# Mutating a nanobody against a DUF7683 domain-containing protein

The target is a DUF7683 domain-containing protein from Tellurirhabdus.

Target sequence: MALDTEDPGPIQRVVSVFEKESSQFVKLIPLQHFSLEKYKATFDVPANDPSMHEFYEISPEHMPLFRDENIGFAFDEHIYYVECARIEKESSA

Starting nanobody, numbered sequentially along the chain: QVQLQESGGGLVQPGGSLRLSCAASGSSVIGLQMGWYRQAPGKQREPVAISLPDGSTEYAEPVKGRFTISRDNAQNKVYLQMNSLKPEDTAVYYCWLFNESYFTLSWGQGTQVTVSS

Co-folded model of the target and the binder:
């Protein structure tokens, strides 16, 4: 298993928002402040995902990480994940 | 491949107005989430406004009541109307869009807005 932390290309760390009952996607929120060190200290990150390239569900106990983000959490209606979106490279013209 | 081109930035006095445009090519904006971020010198980029596919919008607190995001699906554009501009609105403004089918995010190159007397 390749466990190195190679960046698979440009990524944007994001919060994805889903409706709790239907699991439908609602919106994406690009994170202003991401720190791999701080996030790994707070989420249970398994050894085979050292760069947090998988998605991680956000719970109320994680709120200190999002203090300076513009996110209105409503856990009774939505499920939230920290994950990666690929940044689409501009095509050469 | 999606390309985003912002325009409409410039120098304006406090209290003035500007309208930013973001033209998309390589993808329709219909059904996609689009928005604006800004980055002032020496600061991290921050959200400004989001336009969701269902017509709803969201704004960062510093701009509520002064900025309005809108879109023109027929022209494949999104706009940011900025009124009552303040020096603290000085920043490079970036358009972005998100395609949930591919889970990809695209950023524009940015347009400079400078609010100065």
């Amino acid at each position: 298993m390749a466990l190195d932390t190679e960046d698979p290309g440009p990524i944007q760390r994001v919060v994805s928002v889903f409706e709790k009952e239907s699991s439908q996607f609602v919106k994406l929120i690009p994170l202003q402040h991401f720190s791999l060190e701080k996030y790994k200290a707070t989420f249970d990150v398994p050894a085979n995902d050292p760069s947090m390239h998988e998605f991680y569900e956000i719970s109320p106990e994680h709120m200190p990480l999002f203090r300076d983000e513009n996110i209105g959490f409503a856990f009774d209606e939505h499920i939230y994940y920290v994950e990666c979106a690929r940044i689409e490279k501009e095509s050469s013209a | 491949q999606v390309q985003l081109q912002e325009s409409g930035g410039g120098l304006v006095q406090p209290g003035g107005s500007l309208r930013l445009s973001c033209a998309a090519s390589g993808s329709s904006v219909i059904g996609l989430q689009m928005g604006w971020y800004r980055q002032a010198p020496g600061k991290q980029r921050e959200p400004v406004a989001i336009s969701l596919p269902d017509g709803s919008t969201e704004y960062a607190e510093p701009v509520k009541g002064r900025f309005t995001i809108s879109r023109d699906n027929a022209q494949n554009k999104v706009y940011l109307q900025m009124n009552s501009l303040k020096p603290e609105d000085t920043a490079v403004y970036y358009c972005w869009l998100f395609n949930e089918s591919y889970f990809t995010l695209s950023w524009g190159q940015g347009t400079q807005v400078t609010v100065s007397s």

All structures here are predicted, and every statement about binding is inferred from them rather than measured.

## Step 1: Glu58Tyr + Glu100Tyr

In the starting binder, Glu58 of CDR2 forms a salt bridge with target Lys27, and Glu100 of CDR3 rests against target Phe25. The variant scores far below the start and has no reliable pose. Tyrosine cannot supply the charge pair with the lysine, a plausible cause, although either mutation could be responsible.

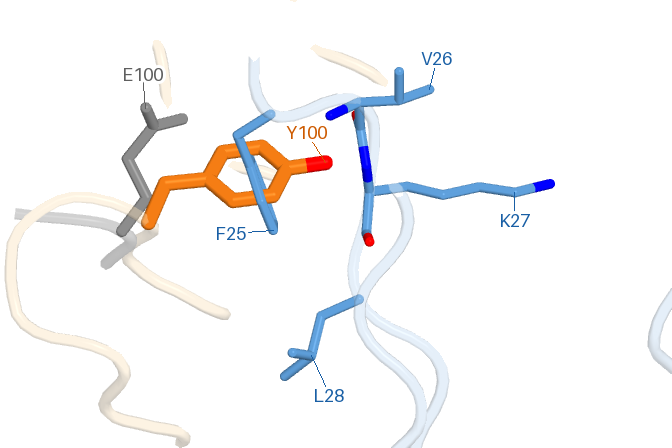
Glu100Tyr is overlaid on the earlier pose near target Phe25 and Lys27, with the old side chain gray, the new one orange and target residues blue. Dashes in these pictures mark polar contacts in a single prediction; the text counts only contacts that most of the models share.

## Step 2: Glu58Asp + Phe103Ile

Binder Glu58 pairs with target Lys27. Phe103, in CDR3, lies against target Leu28, Glu83, Cys84 and Ala85, and its backbone hydrogen-bonds to that of Arg86. The modelled interaction gets much weaker, and the binder's placement becomes uncertain. Aspartate keeps the charge with less reach, while isoleucine offers less surface than a ring; either loss may matter.

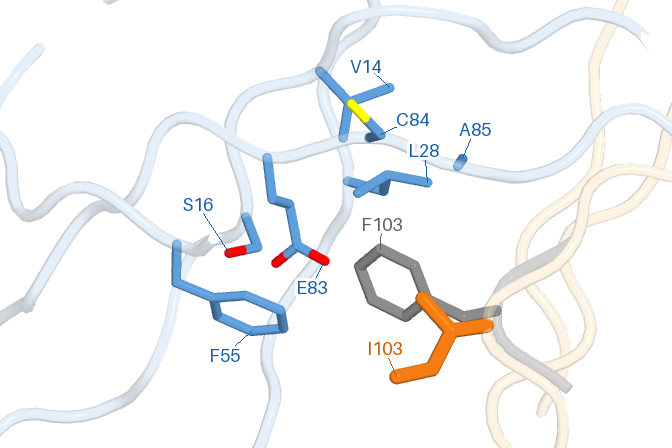
Phe103Ile is shown with target Leu28, Glu83, Cys84 and Ala85.

## Step 3: Leu52Lys

Binder Leu52, in CDR2, leans on target Lys27. This single mutation scores far below the running best, with no dependable complex. Leucine probably suits the lysine's hydrocarbon stem, whereas a second lysine gives up that fit and brings like charges together.

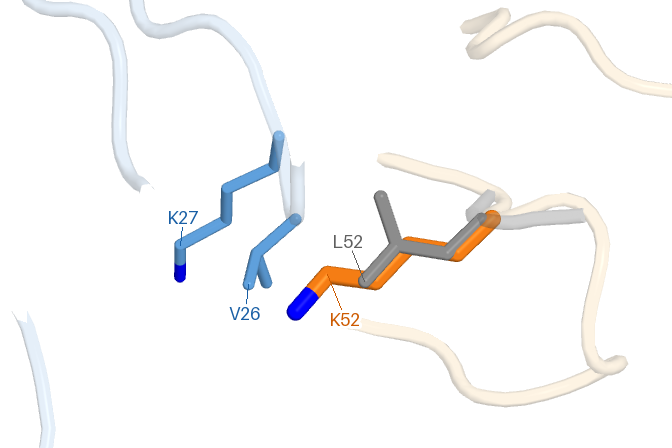
Leu52Lys is laid onto the earlier pose beside target Val26 and Lys27.

## Step 4: Leu105Gly + Ser106Glu

In CDR3, Leu105 touches target Gln12 and Pro30 and makes backbone hydrogen bonds with Arg86 and Glu88. Its neighbour Ser106 hydrogen-bonds to target Glu88. The modelled interaction weakens sharply, leaving the pose unresolved. Glycine removes packing and may loosen the paired backbone, while the new glutamate could repel target Glu88.

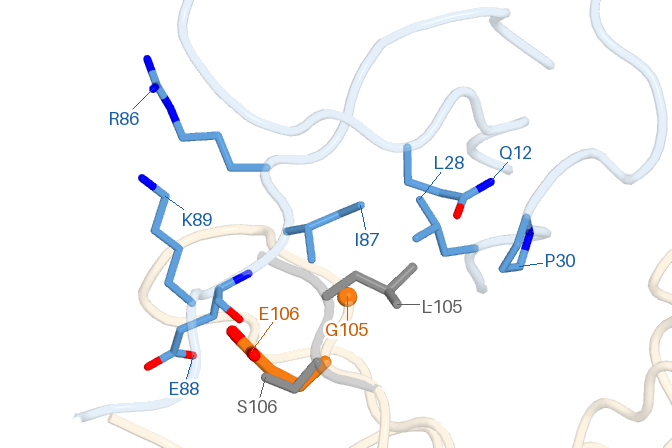
Leu105Gly + Ser106Glu is overlaid on the earlier pose near target Gln12, Pro30, Arg86 and Glu88.

## Step 5: Tyr102Arg + Phe103Trp

Binder Tyr102 has no consistent partner, while Phe103 covers target Leu28 and Glu83 through Ala85. The pair scores above the start and becomes the running best.

Trp103 keeps the backbone pairing with target Arg86, extends the packing to Ser16 and Phe25, and hydrogen-bonds to Glu83 and the backbone of Cys84. Arg102 makes no lasting contact here, and binder Tyr37 now touches target Gln32. A broader ring with an NH donor plausibly suits this partly polar patch, though the two mutations are not separated.

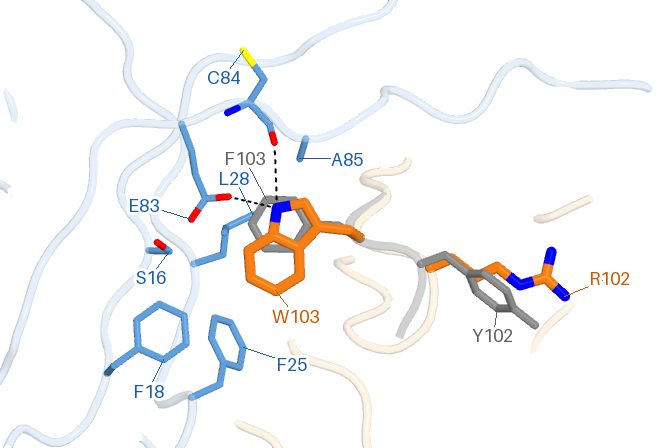
Tyr102Arg + Phe103Trp is shown with target Ser16, Phe25, Leu28, Glu83 and Cys84.

## Step 6: Glu100Asp + Leu105Ile

Binder Glu100 touches target Phe25, and Leu105 now sits against target Gln12 and Leu28. The modelled interaction gets stronger, so both mutations are carried forward.

Asp100 still meets target Phe25. Ile105 keeps its backbone bonds and adds target Ala85 to its packing, while binder Tyr37 loses target Gln32. Isoleucine's branching favors an extended backbone and may help, but the shorter acid could equally explain the gain.

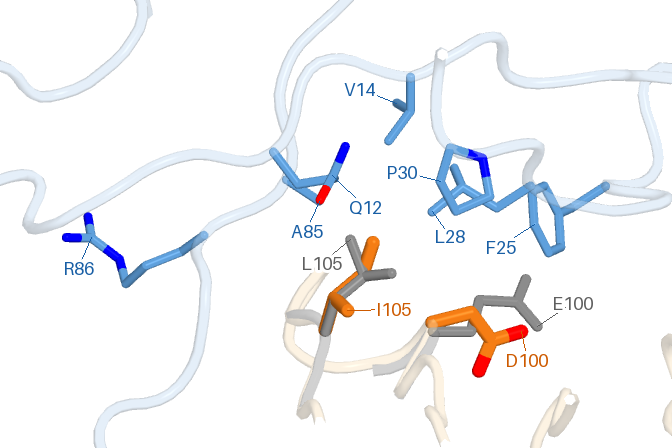
Glu100Asp + Leu105Ile is shown with target Gln12, Phe25, Leu28 and Ala85.

## Step 7: Gln33Leu + Phe98His

Gln33, in CDR1, touches target Lys27 and Leu28 and hydrogen-bonds to the Leu28 backbone. Phe98, in CDR3, nestles against target Phe25 and Leu28. Scoring far below the running best, this variant cannot be placed with confidence. Leucine's side chain cannot hydrogen-bond, and histidine is more polar than phenylalanine, so both sites may suffer.

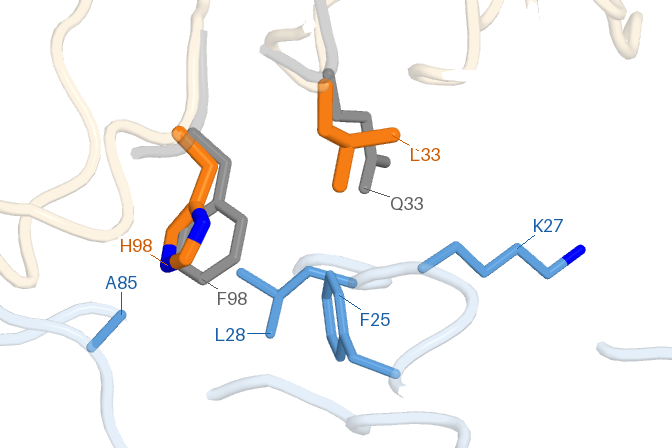
Gln33Leu + Phe98His is laid onto the earlier pose near target Phe25, Lys27 and Leu28.

## Step 8: Leu52Trp + Ile105Thr

Binder Leu52 contacts target Lys27, and Ile105 contacts target Gln12, Leu28 and Ala85. The result is a much weaker modelled interaction with no settled pose. Tryptophan may be too bulky for leucine's place, and threonine keeps the branching but sacrifices nonpolar surface.

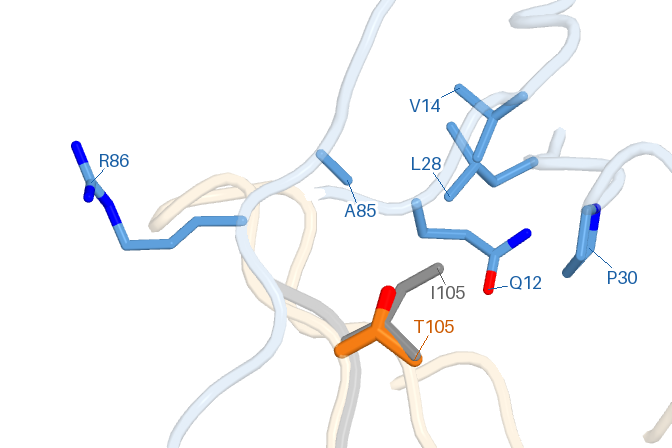
Ile105Thr is overlaid on the earlier pose among target Gln12, Leu28 and Ala85.

## Step 9: Asn99Asp

Asn99, in CDR3, makes no regular contact with the target. The variant scores above the running best and replaces it. Asp99 has no steady target partner either, although binder Thr104 now touches target Glu88. The contacts do not clearly explain the gain; an effect on loop shape or overall charge is possible.

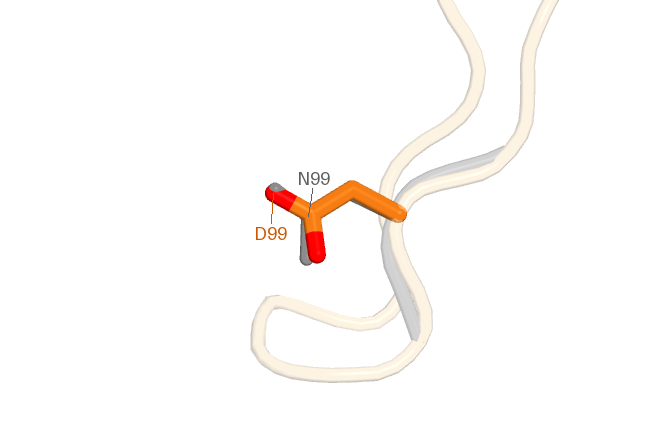
Asn99Asp is shown with no target residue close enough to draw.

## Step 10: Glu58Val + Phe98Lys

Binder Glu58 supplies the salt bridge to target Lys27, and Phe98 covers target Phe25 and Leu28. The modelled interaction gets far weaker, and no trustworthy pose emerges. Valine removes a charge pair while lysine puts a charge on a nonpolar patch, and either could account for the drop.

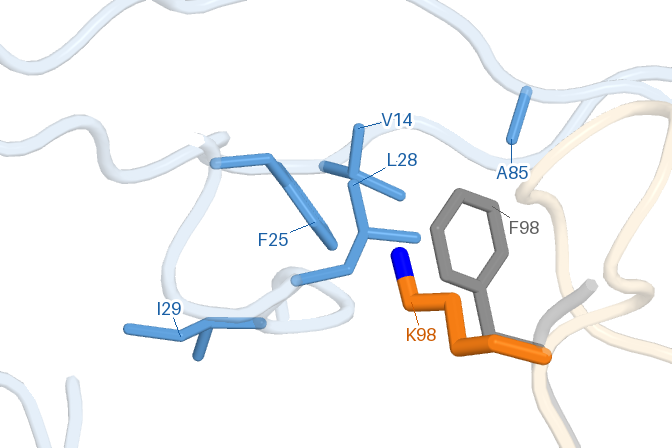
Phe98Lys is laid onto the earlier pose beside target Phe25 and Leu28.

## Step 11: Trp103Phe + Ile105Leu

Binder Trp103 spans target Ser16, Phe25, Leu28, Glu83 and Ala85, while Ile105 meets target Gln12, Leu28 and Ala85. Restoring both starting residues scores far below the running best.

Leu105 retains isoleucine's contacts. Phe103, however, lacks the packing with target Ser16 and Phe25 and the hydrogen bonds to Glu83 and Cys84, which makes it the likelier cause. Binder Trp107 also loses a hydrogen bond to target Gln12.

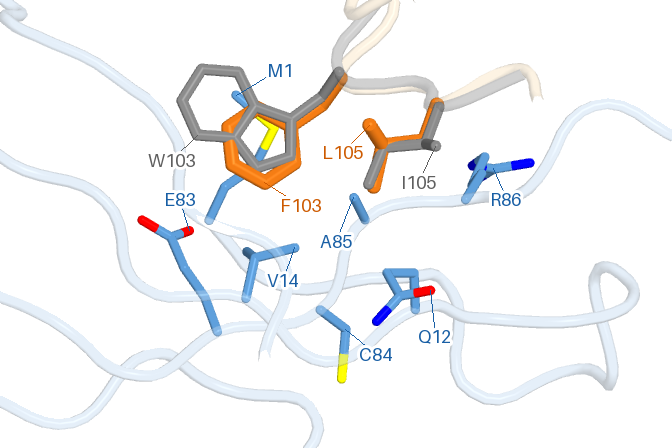
Trp103Phe + Ile105Leu is shown with target Gln12, Glu83, Cys84, Ala85 and Arg86.

## Step 12: Phe98Ile + Ile105Leu

Binder Phe98 and Ile105 both touch target Leu28, with Phe98 also reaching target Phe25 and Ile105 reaching target Gln12 and Ala85. The modelled interaction becomes much weaker.

Ile98 misses target Phe25, and Leu105 trades target Leu28 and Ala85 for Pro30. Binder Trp103 loses its hydrogen bonds to target Glu83 and Cys84, and binder Trp107 loses its bond to target Gln12, although the binder's N-terminus gains contacts with target Glu88. The ring at 98 may therefore help position the rest of the loop.

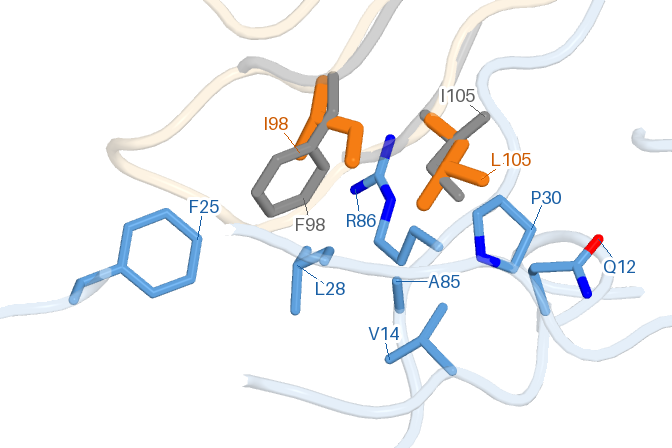
Phe98Ile + Ile105Leu is shown with target Gln12, Phe25, Leu28 and Pro30.

## Step 13: Ile105Leu

Binder Ile105, which lies against target Gln12, Leu28 and Ala85, now changes alone. The variant scores about level with the running best, which keeps isoleucine.

Leu105 loses target Ala85 but preserves the other packing and the backbone bonds. Since this swap is tolerated, the drops in steps 11 and 12 probably come mainly from losing Trp103 and Phe98, respectively.

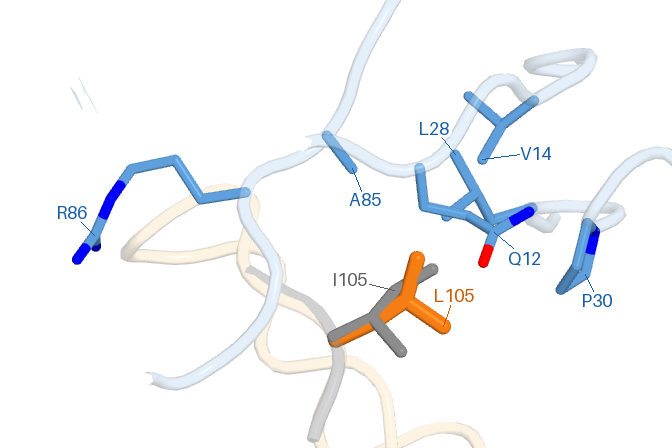
Ile105Leu is shown with target Gln12, Leu28 and Ala85.

## Step 14: Phe98Leu + Thr104Arg

Binder Phe98 rests on target Phe25 and Leu28, and Thr104 on target Arg86 and Glu88. This pair scores far below the running best, and its placement is unreliable. Leucine, though nonpolar, may not substitute for the ring, and the new arginine could crowd or repel target Arg86.

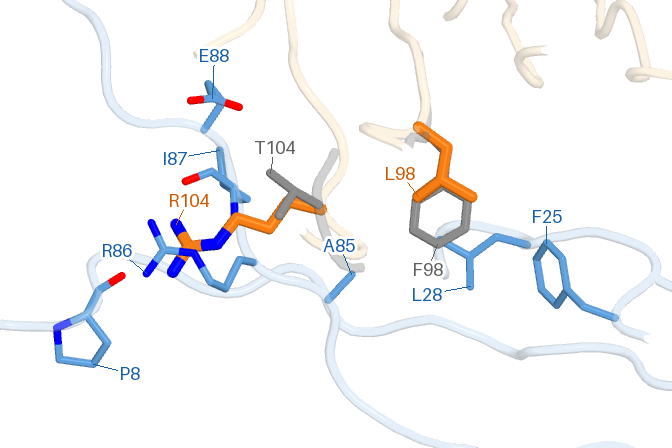
Phe98Leu + Thr104Arg is overlaid on the earlier pose near target Phe25, Leu28, Arg86 and Glu88.

## Step 15: Glu58His

Binder Glu58, the salt-bridge partner of target Lys27, is the only residue changed. The modelled interaction gets much weaker.

His58 finds no stable partner. Binder Tyr37 and Trp107 lose their hydrogen bonds to target Pro30 and Gln12, while binder Gln44 switches from packing against target His33 to hydrogen-bonding with it. This isolated mutation suggests that the salt bridge helps seat the whole binder.

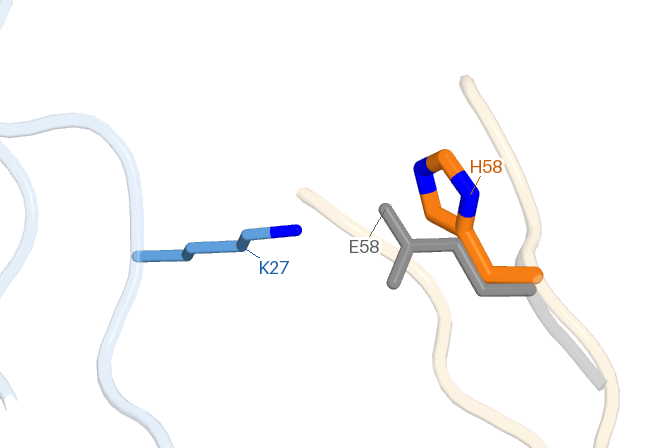
Glu58His is shown beside target Lys27.

## Step 16: Glu58Gln + Ser106Lys

Binder Glu58 pairs with target Lys27, while Ser106 now only grazes target Glu88. The variant lands far below the running best.

Gln58 hydrogen-bonds to target Lys27, and Lys106 lies against target Glu88 without forming a salt bridge. Binder Gln44 loses its contact with target His33, and binder Trp107 its bond to target Gln12. A neutral hydrogen bond seems a poor substitute for the charge pair, although Lys106 may share the blame.

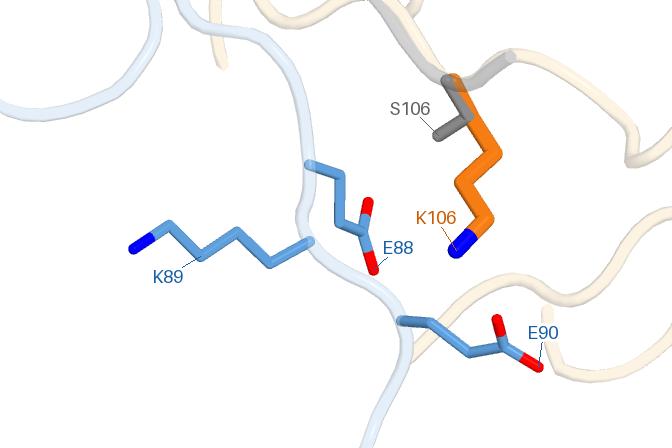
Ser106Lys is shown with target Glu88, Lys89 and Glu90.

## Step 17: Phe98Lys + Asp100Asn

Binder Phe98 and Asp100 both touch target Phe25, and Phe98 also meets target Leu28. The modelled interaction weakens greatly, and the complex is poorly defined. As in step 10, lysine probably mismatches this nonpolar patch, though removing the charge at 100 may contribute.

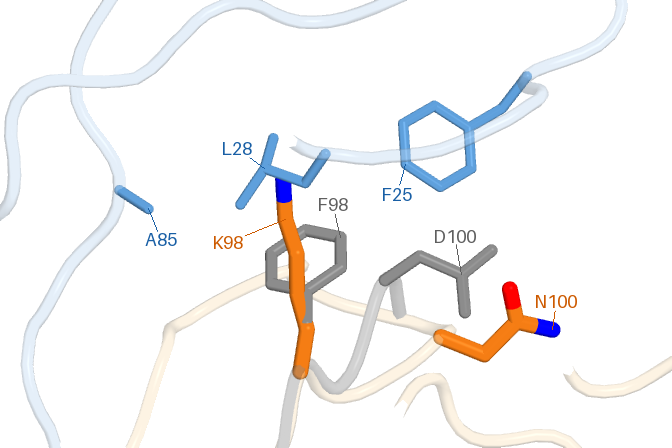
Phe98Lys + Asp100Asn is laid onto the earlier pose near target Phe25 and Leu28.

## Step 18: Arg102Lys + Ile105Gly

In the running best, binder Arg102 forms a salt bridge with target Glu88, and Ile105 sits against target Gln12, Leu28 and Ala85. The pair scores far below that design, without a convincing pose. Lysine conserves the charge, so the lost packing and added flexibility of glycine are the likelier cause, though neither mutation is tested alone.

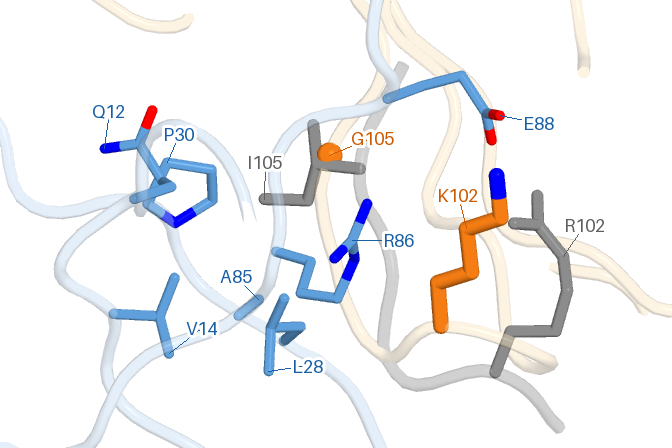
Arg102Lys + Ile105Gly is overlaid on the earlier pose near target Gln12, Leu28, Ala85 and Glu88.

## What the target wants from a binder

The best design comes from step 9 and carries Asn99Asp + Glu100Asp + Tyr102Arg + Phe103Trp + Leu105Ile. It scores far above the start, and its interface is predicted with confidence.

Final sequence: QVQLQESGGGLVQPGGSLRLSCAASGSSVIGLQMGWYRQAPGKQREPVAISLPDGSTEYAEPVKGRFTISRDNAQNKVYLQMNSLKPEDTAVYYCWLFDDSRWTISWGQGTQVTVSS

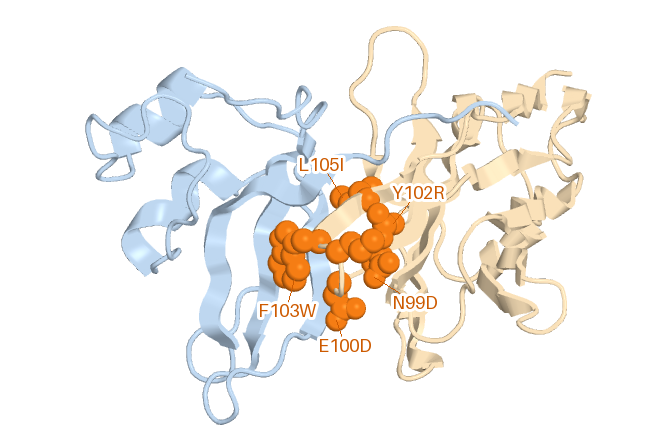
The final complex shows the target in pale blue, the binder in pale orange and the side chains that differ from the start as orange spheres.

The predictions favor a CDR3 that pairs its backbone with target Arg86 and Glu88 and covers the patch around target Phe25, Leu28 and Ala85. On the binder, that means phenylalanine at 98, tryptophan at 103 to combine packing with hydrogen bonds, and isoleucine or leucine at 105. Aspartate at 99 helps for unclear reasons. Asp100 and Arg102 belong to favorable pairs, but their individual value is untested.

Target Lys27 is best served by binder Glu58 at its charged tip and Leu52 alongside it. Binder Gln33 and Tyr37 add hydrogen bonds to the backbone of target Leu28 and Pro30.

The predictions argue against removing the charge at binder position 58, placing lysine at 52, or shrinking the aromatic side chains at 98 and 103. Polar residues at 98 and glycine or threonine at 105 also look unfavorable, though that evidence comes only from paired mutations.